Side-Chain Changes in a Minibinder for an AraC-Type Domain

The target is an AraC-type arabinose-binding/dimerisation domain-containing protein from Flavobacteriales.

Target sequence: MKAFRIQNDKNGNSYFEEGTLPEYFDFHSERFIIQTKIEEYQKHQHQAPRYQYVITLKGKLKFTTSDDKHFIIEPGILLIAKDTAGEGHSWEIIDGNEWHRIYIVPNQNAPDGFIPDN

Starting minibinder, 63 residues: MARVRIYQSPNGSVLLVVIERGERALFVQITRDRDTGTYTVELYEPDAATAERLVEEILRRAQ

The two are predicted to dock like this:
């Protein structure tokens, strides 16, 4: 399964890696949030509000990290957002006008399970 | 506190996200049609035992 992980580099820029998770991965979370509201400020550069997994239920989006690279999010592609500092990232909806998603907040700083492609 | 379990089928066609709190679960199934590239998204609220059976059945079929 395809996944993207956004992190901060040493200079404070957001960057991403393409990769996957194991065929099975589990963790504990204190909070998950299902959101359908479009937050207009997020179409401009912003930080992840916290370390979170993002599961897209509906929509197709282009995410741009502050190093000016981009990737596509749609159902079946997992996002791990960890750029809680620096310049952040932006997104735009490139198909339709909706983004339905689940945010899942892990309750620990354990490894995120992400396996980068090389 | 919830336990989150994420599964993907070996052939890459199915993503399962199971969020369990107590004996109830939110069960998210995302299936990709490889020929068309379209997705089907299904949500269920099974009990935890049913969620376990669903995971096993869905992954077995998506080899």
């Amino acid at each position: 399964m395809k996944a993207f992980r956004i992190q901060n580099d040493k200079n404070g820029n957001s960057y991403f890696e393409e990769g996957t998770l194991p065929e099975y991965f589990d963790f504990h979370s204190e909070r998950f949030i299902i959101q359908t509201k479009i937050e207009e400020y997020q179409k401009h550069q912003h930080q992840a509000p916290r370390y979170q997994y993002v599961i897209t239920l509906k929509g197709k989006l282009k995410f741009t990290t502050s190093d000016d690279k981009h990737f596509i999010i749609e159902p079946g592609i997992l996002l791990i957002a960890k750029d809680t500092a620096g310049e952040g990232h932006s997104w735009e909806i490139i198909d339709g006008n909706e983004w339905h998603r689940i945010y899942i907040v892990p309750n620990q700083n354990a490894p995120d399970g992400f396996i980068p492609d090389n | 506190m919830a336990r989150v379990r994420i599964y993907q089928s070996p052939n890459g066609s199915v993503l399962l996200v199971v969020i369990e709190r107590g004996e109830r679960a939110l069960f998210v199934q995302i299936t990709r049609d490889r020929d068309t590239g379209t997705y089907t998204v299904e949500l269920y609220e099974p009990d935890a035992a049913t969620a376990e059976r669903l995971v096993e059945e869905i992954l077995r079929r998506a080899q």

Every structure here is modeled, and every verdict on binding is a prediction from those models rather than a measurement.

Versus the starting design, the first incumbent, the mutant with isoleucine 30 to methionine and arginine 32 to isoleucine is probably much the weaker binder. Both positions lie on the binder's third strand. Met30 still rests on target Pro75, and residue 32 trades a faint contact with target Glu74 for one with Gly76. However, binder Tyr39 loses its hydrogen bond to the Pro75 backbone and binder Val41 loses its packing there, suggesting a disturbed fit around this target loop.

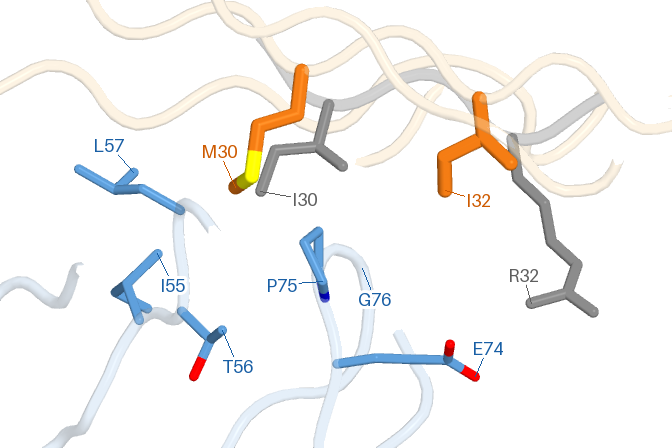
Isoleucine 30 to methionine and arginine 32 to isoleucine near target Glu74, Pro75 and Gly76, with old side chains gray, new ones orange and target residues blue. These views use one predicted model apiece and draw its polar contacts as dashes; some don't hold up in repeat predictions, and the text doesn't count them.

Changing arginine 3 to asparagine, isoleucine 6 to glutamate, arginine 21 to tryptophan and isoleucine 30 to proline leaves a far weaker predicted binder. The model cannot place it reliably on the target. In the incumbent, Arg3 forms a salt bridge with target Asp26, and the Ile6 backbone pairs with target Phe25. Removing that bridge, bringing a charge to nonpolar surroundings and putting proline in a strand could each do harm, but the blame cannot be divided.

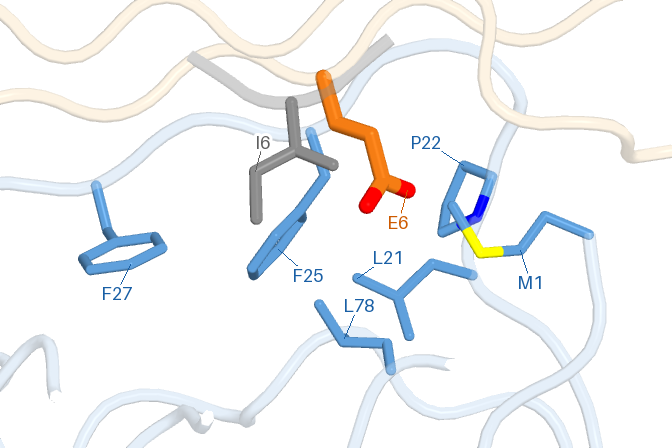
Isoleucine 6 to glutamate, overlaid on the earlier pose, near target Met1, Leu21, Phe25 and Phe27.

If the binder is edited by tyrosine 39 to glycine, it is expected to bind much less strongly. Tyr39, on the fourth strand, lies against target Glu74, Pro75 and Gly76. Glycine has no side chain to cover this loop, and the binder adopts a different pose, with Gly39 hydrogen bonded to target Ser29. Bulk at 39 apparently helps fix the binder's orientation.

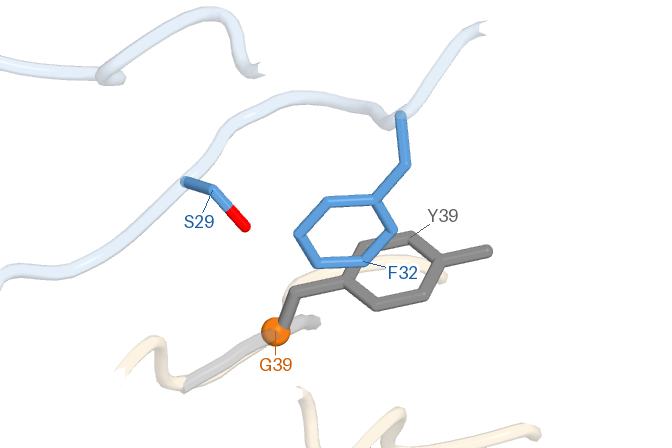
Tyrosine 39 to glycine near target Ser29 and Phe32, with the old binder overlaid on the new pose.

If the binder undergoes arginine 21 to glutamate and tyrosine 39 to phenylalanine, its complex is predicted to form about as readily. Residue 21 gives up only a marginal contact with target Phe32. Phe39 keeps the packing on the target loop but lacks the hydroxyl that bonds to the Pro75 backbone, so packing seems to matter more than that bond. The incumbent stays.

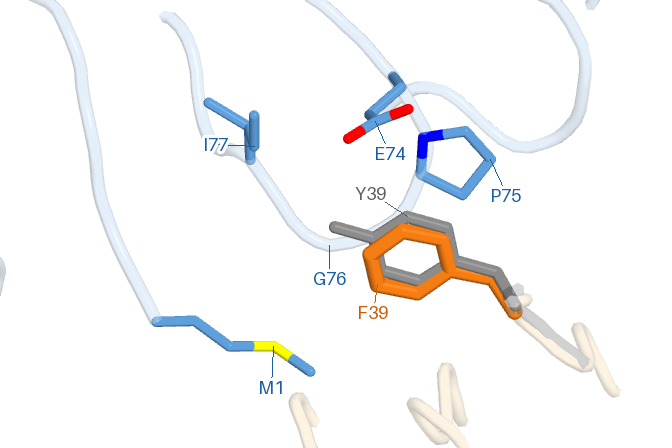
Tyrosine 39 to phenylalanine beside target Glu74, Pro75 and Gly76.

There is reason to expect that isoleucine 30 to asparagine, with valine 41 to isoleucine, makes binding much weaker. Both binder residues leave target Pro75. Ile41 keeps its packing on target Leu57, and Asn30 now hydrogen bonds to that residue's backbone. Farther away, binder Gln8 loses its bonds to target Met1 and Glu23, and the new contacts evidently fail to compensate.

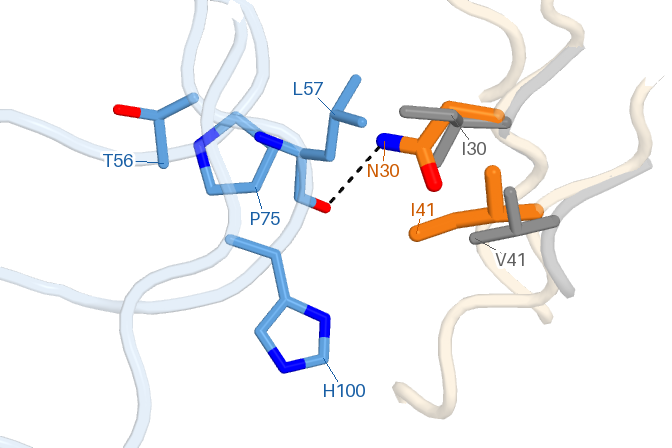
Isoleucine 30 to asparagine and valine 41 to isoleucine near target Leu57 and Pro75, with the old binder overlaid on the new pose.

Versus the incumbent, the mutant with arginine 5 to threonine and isoleucine 19 to threonine is probably far weaker. No dependable pose emerges. Binder Arg5 ordinarily lies along target Tyr24 and Asp26, while Ile19, on the second strand, meets target Phe32 and Ile104. Threonine is shorter than the first and more polar than the second, so either site may suffer.

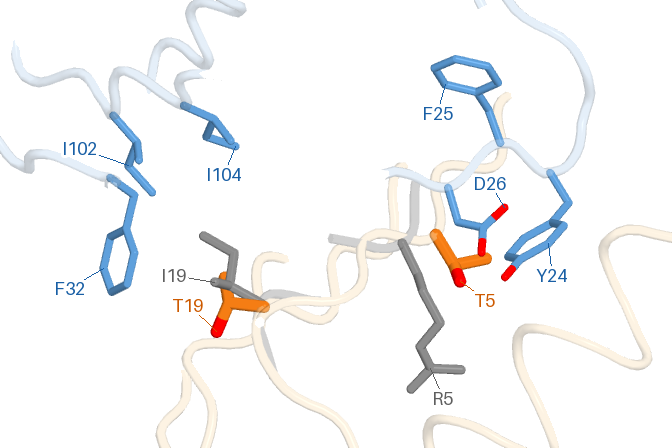
Arginine 5 to threonine and isoleucine 19 to threonine, overlaid on the earlier pose, near target Tyr24, Asp26, Phe32 and Ile104.

Changing alanine 2 to valine and arginine 3 to glutamine leaves an about equally good predicted binder. Val2 adds packing on target Ser29. Gln3 replaces the salt bridge with hydrogen bonds to target Asp26, His28 and the Phe27 backbone. Binder Arg5 takes over both the bridge to Asp26 and the bond to target Tyr24, which may explain the tolerance. Neither change is kept.

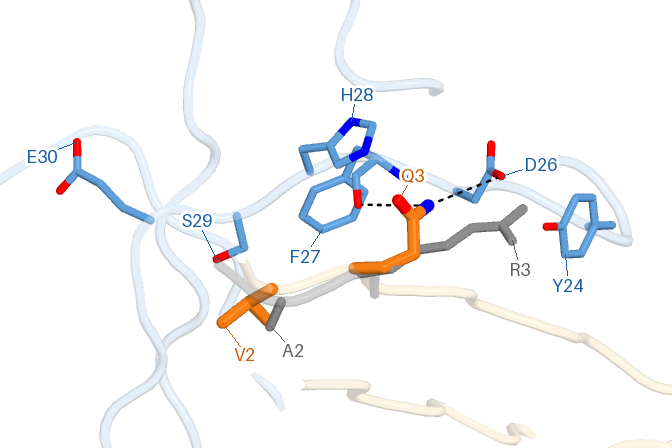
Alanine 2 to valine and arginine 3 to glutamine along target Tyr24, Asp26, His28 and Ser29.

If the binder is edited by isoleucine 6 to leucine and isoleucine 58 to threonine, it is expected to bind more strongly. Leu6 preserves the first strand's backbone pairing with target Phe25 and adds packing on target Met1 and Phe27. Position 58, in the helix, makes no lasting target contact before or after, so leucine is the likelier cause. The mutant becomes the incumbent, with both changes.

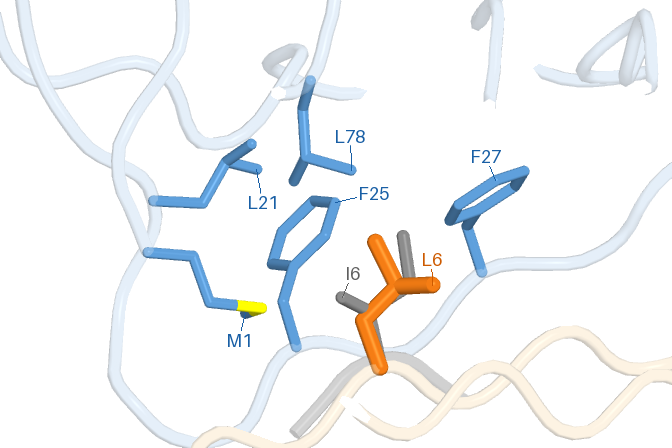
Isoleucine 6 to leucine among target Met1, Leu21, Phe25 and Phe27.

If the binder undergoes isoleucine 30 to alanine, its complex is predicted to form much less readily. The packing on target Pro75 disappears, and in a different pose Ala30 meets target Phe32 instead. Together with the methionine, proline and asparagine mutants, which all carry other changes too, this suggests that isoleucine's size and branched shape help seat the binder.

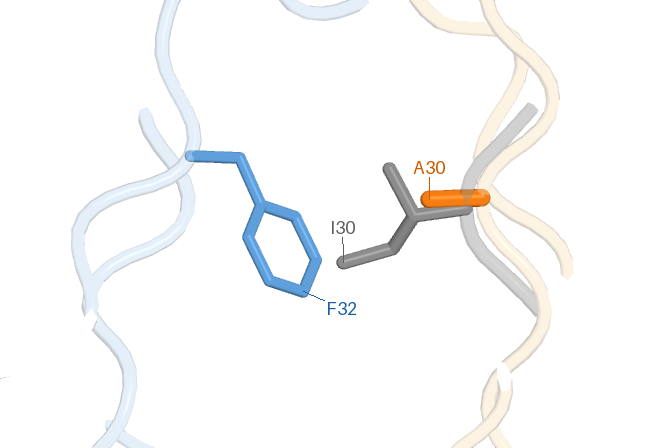
Isoleucine 30 to alanine near target Phe32, with the old binder overlaid on the new pose.

There is reason to expect that returning leucine 6 to isoleucine makes binding much weaker. Ile6 keeps the backbone pairing and touches target Met1, but loses target Phe27. Because Thr58 remains, this mutant isolates the value of Leu6. Leucine branches farther from the backbone, which presumably lets it reach the aromatic ring more effectively.

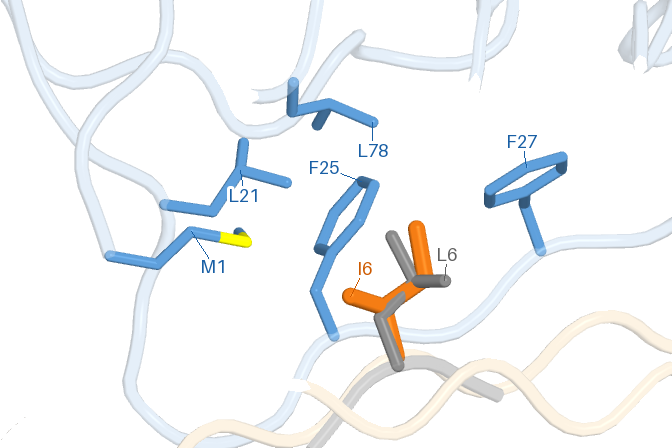
Leucine 6 to isoleucine among target Met1, Phe25 and Phe27.

Versus the incumbent, the tyrosine 7 to asparagine mutant is probably the weaker binder. Asn7 still touches target Tyr24, but the pose shifts and binder Arg3 and Arg5 both lose hold of that residue. An aromatic ring at 7 may steady Tyr24 against the first strand in a way that a small amide cannot.

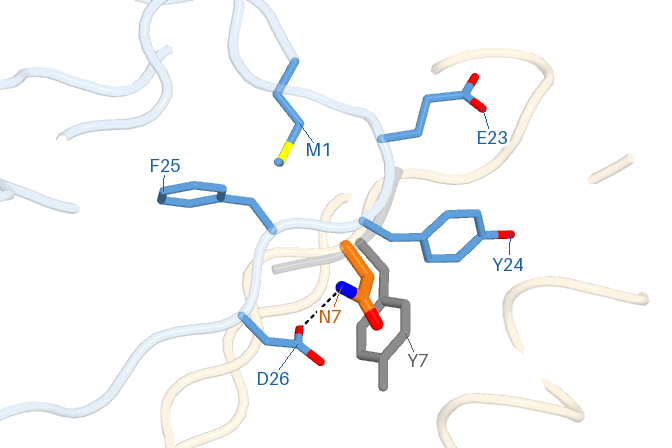
Tyrosine 7 to asparagine near target Glu23, Tyr24 and Asp26.

Changing valine 41 to threonine leaves a stronger predicted binder. Val41, on the fourth strand, packs against target Leu57 and Pro75. Threonine gives up Pro75 but stays on Leu57 and hydrogen bonds to its backbone. The gain plausibly comes from satisfying a polar backbone group with a side chain of nearly the same shape. Thr41 is carried forward.

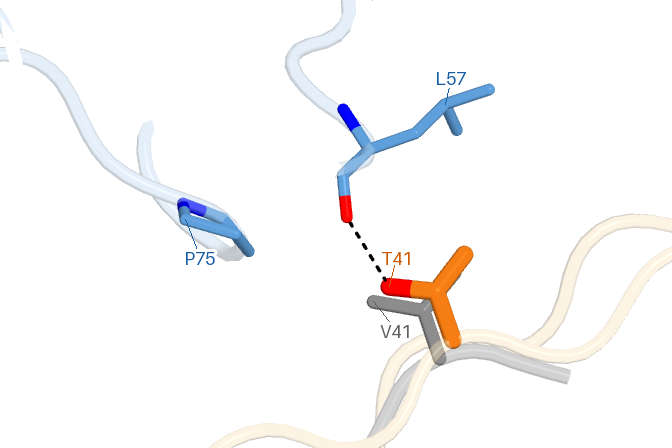
Valine 41 to threonine beside target Leu57 and Pro75.

If the binder is edited by leucine 26 to methionine, it is expected to bind about as strongly. Leu26, on the third strand, touches target Phe32, and the longer methionine also reaches target Ile34 and Ile102. The cost of ordering a more flexible side chain may offset this wider contact. Leucine stays.

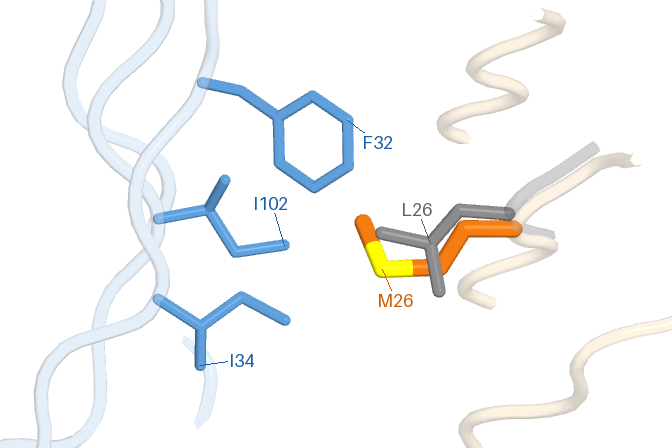
Leucine 26 to methionine near target Phe32, Ile34 and Ile102.

If the binder undergoes arginine 5 to leucine, its complex is predicted to form much less readily. Leu5 still lies on target Tyr24 but no longer meets Asp26, and new contacts by binder Ala2 and Arg21 do not make up the difference. As the earlier threonine mutant hints, a long, positively charged side chain seems best suited to this acidic neighbor.

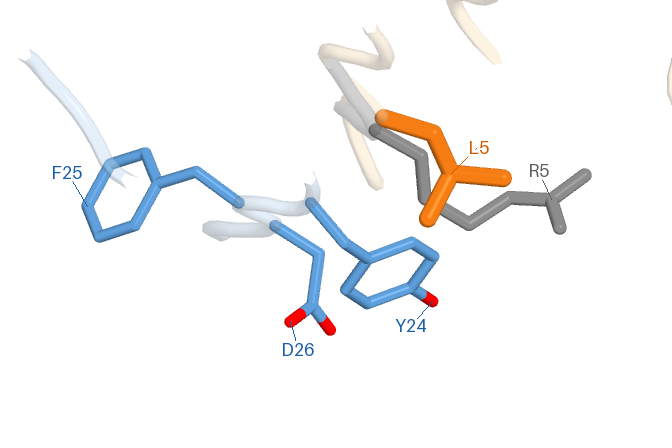
Arginine 5 to leucine beside target Tyr24 and Asp26.

There is reason to expect that tyrosine 7 to phenylalanine, with glutamine 8 to valine, makes binding weaker. Phe7 retains the packing on target Tyr24. Val8 keeps the backbone pairing with target Glu23 and packs on Met1 and Glu23, but cannot supply glutamine's side-chain hydrogen bond to the Met1 backbone. That loss is the likelier cause, though the changes are not separated.

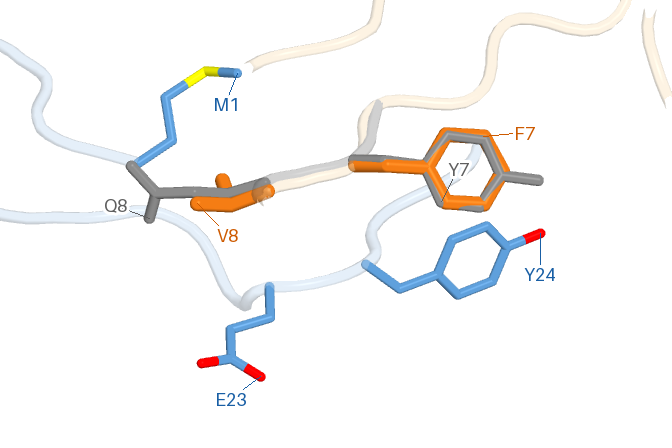
Tyrosine 7 to phenylalanine and glutamine 8 to valine near target Met1, Glu23 and Tyr24.

Versus the incumbent, the mutant with alanine 2 to leucine, tyrosine 7 to phenylalanine, proline 10 to serine and tyrosine 39 to isoleucine is probably stronger. Leu2 keeps its backbone pairing with target Ser29 and adds packing on Ser29, Arg31 and Phe32. Phe7 stays on target Tyr24, and Ser10, in a loop, grazes target Glu23. Ile39 covers target Glu74 and Pro75 without tyrosine's hydrogen bond. The added nonpolar contact at 2 is an attractive explanation, but no single change can be credited. All four pass into the new incumbent.

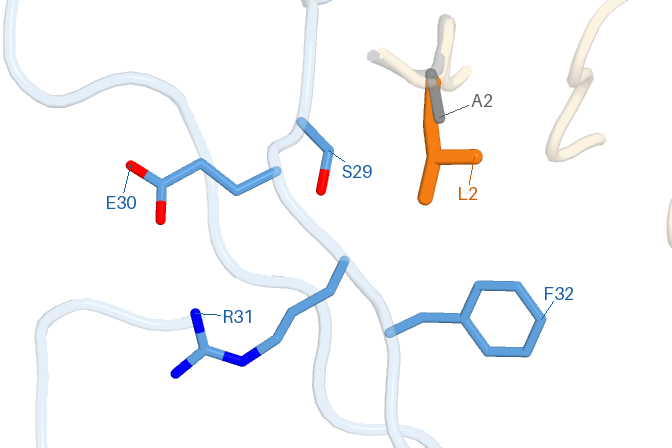
Alanine 2 to leucine beside target Ser29, Arg31 and Phe32.

Changing glutamate 20 to glutamine leaves a weaker predicted binder. This second-strand position has no persistent target contact in either form, and the only contact gained is binder Arg5 against target Tyr24. The contacts do not explain the decline.

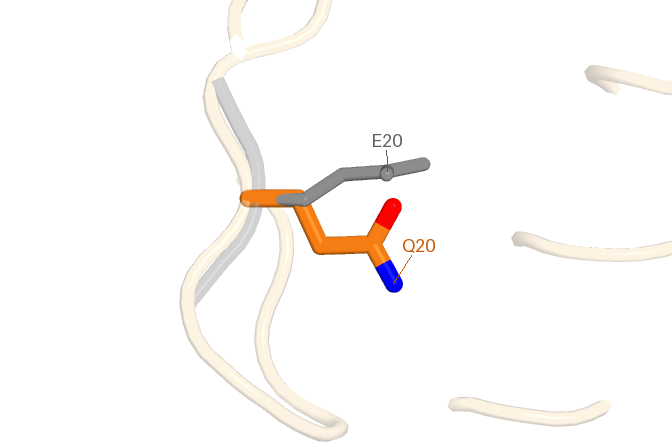
Glutamate 20 to glutamine, with no target residue near enough to be drawn.

If the binder is edited by isoleucine 19 to leucine, it is expected to bind much less strongly. Leu19 meets the same target residues, Phe32 and Ile104, and no contact is lost elsewhere, so the contacts alone give no reason. Isoleucine's exact shape, or its greater preference for strands, may matter.

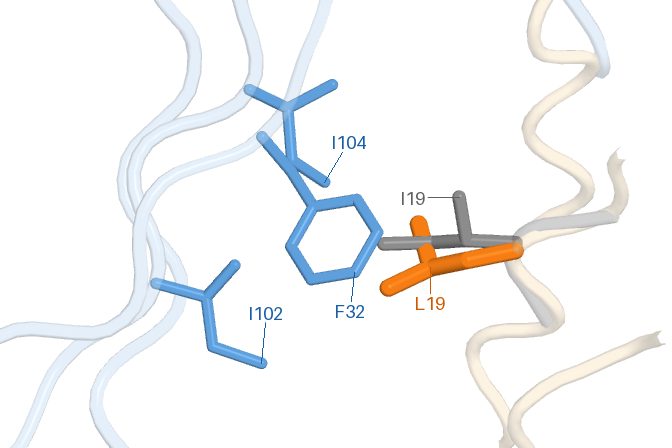
Isoleucine 19 to leucine near target Phe32, Ile102 and Ile104.

The best design overall therefore carries Leu2, Leu6, Phe7, Ser10, Ile39, Thr41 and Thr58. Its interface is modeled with confidence, and it is predicted to bind far better than the starting design.

Final sequence: MLRVRLFQSSNGSVLLVVIERGERALFVQITRDRDTGTITTELYEPDAATAERLVEETLRRAQ

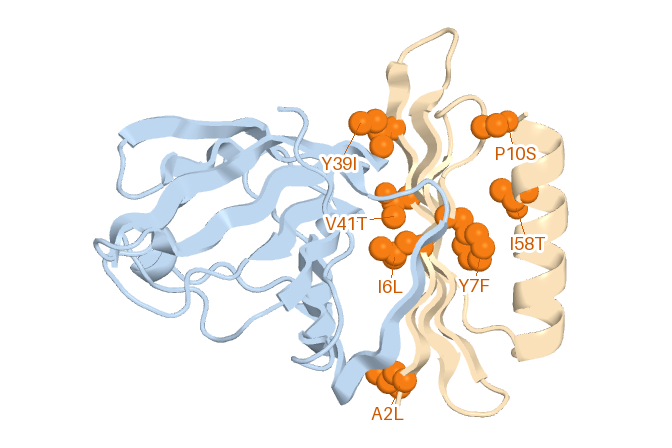
The final complex, with the target pale blue, the binder pale orange and side chains that differ from the start as orange spheres.

For this target, the predictions favor a first strand that pairs through binder residues 2, 4, 6 and 8 with the backbone of target Ser29, Phe27, Phe25 and Glu23. On one face of that strand, they favor leucine at 6 against target Phe27, and probably leucine at 2 and a hydrogen-bonding glutamine at 8. On the other, they favor arginine at 5 beside target Asp26 and an aromatic ring at 7 on target Tyr24, while position 3 can be arginine or, alongside Val2, glutamine.

Across the rest of the sheet, they favor isoleucine at 19 against target Phe32 and Ile104, isoleucine at 30 and a substantial hydrophobic side chain at 39 against target Pro75, and threonine at 41 to bond with the target Leu57 backbone. Position 26 accepts leucine or methionine. The predictions disfavor stripping bulk from 7, 30 or 39, replacing Arg5 with a shorter neutral residue, and neutralizing Glu20. They also warn against treating leucine and isoleucine as interchangeable, since positions 6 and 19 have opposite preferences.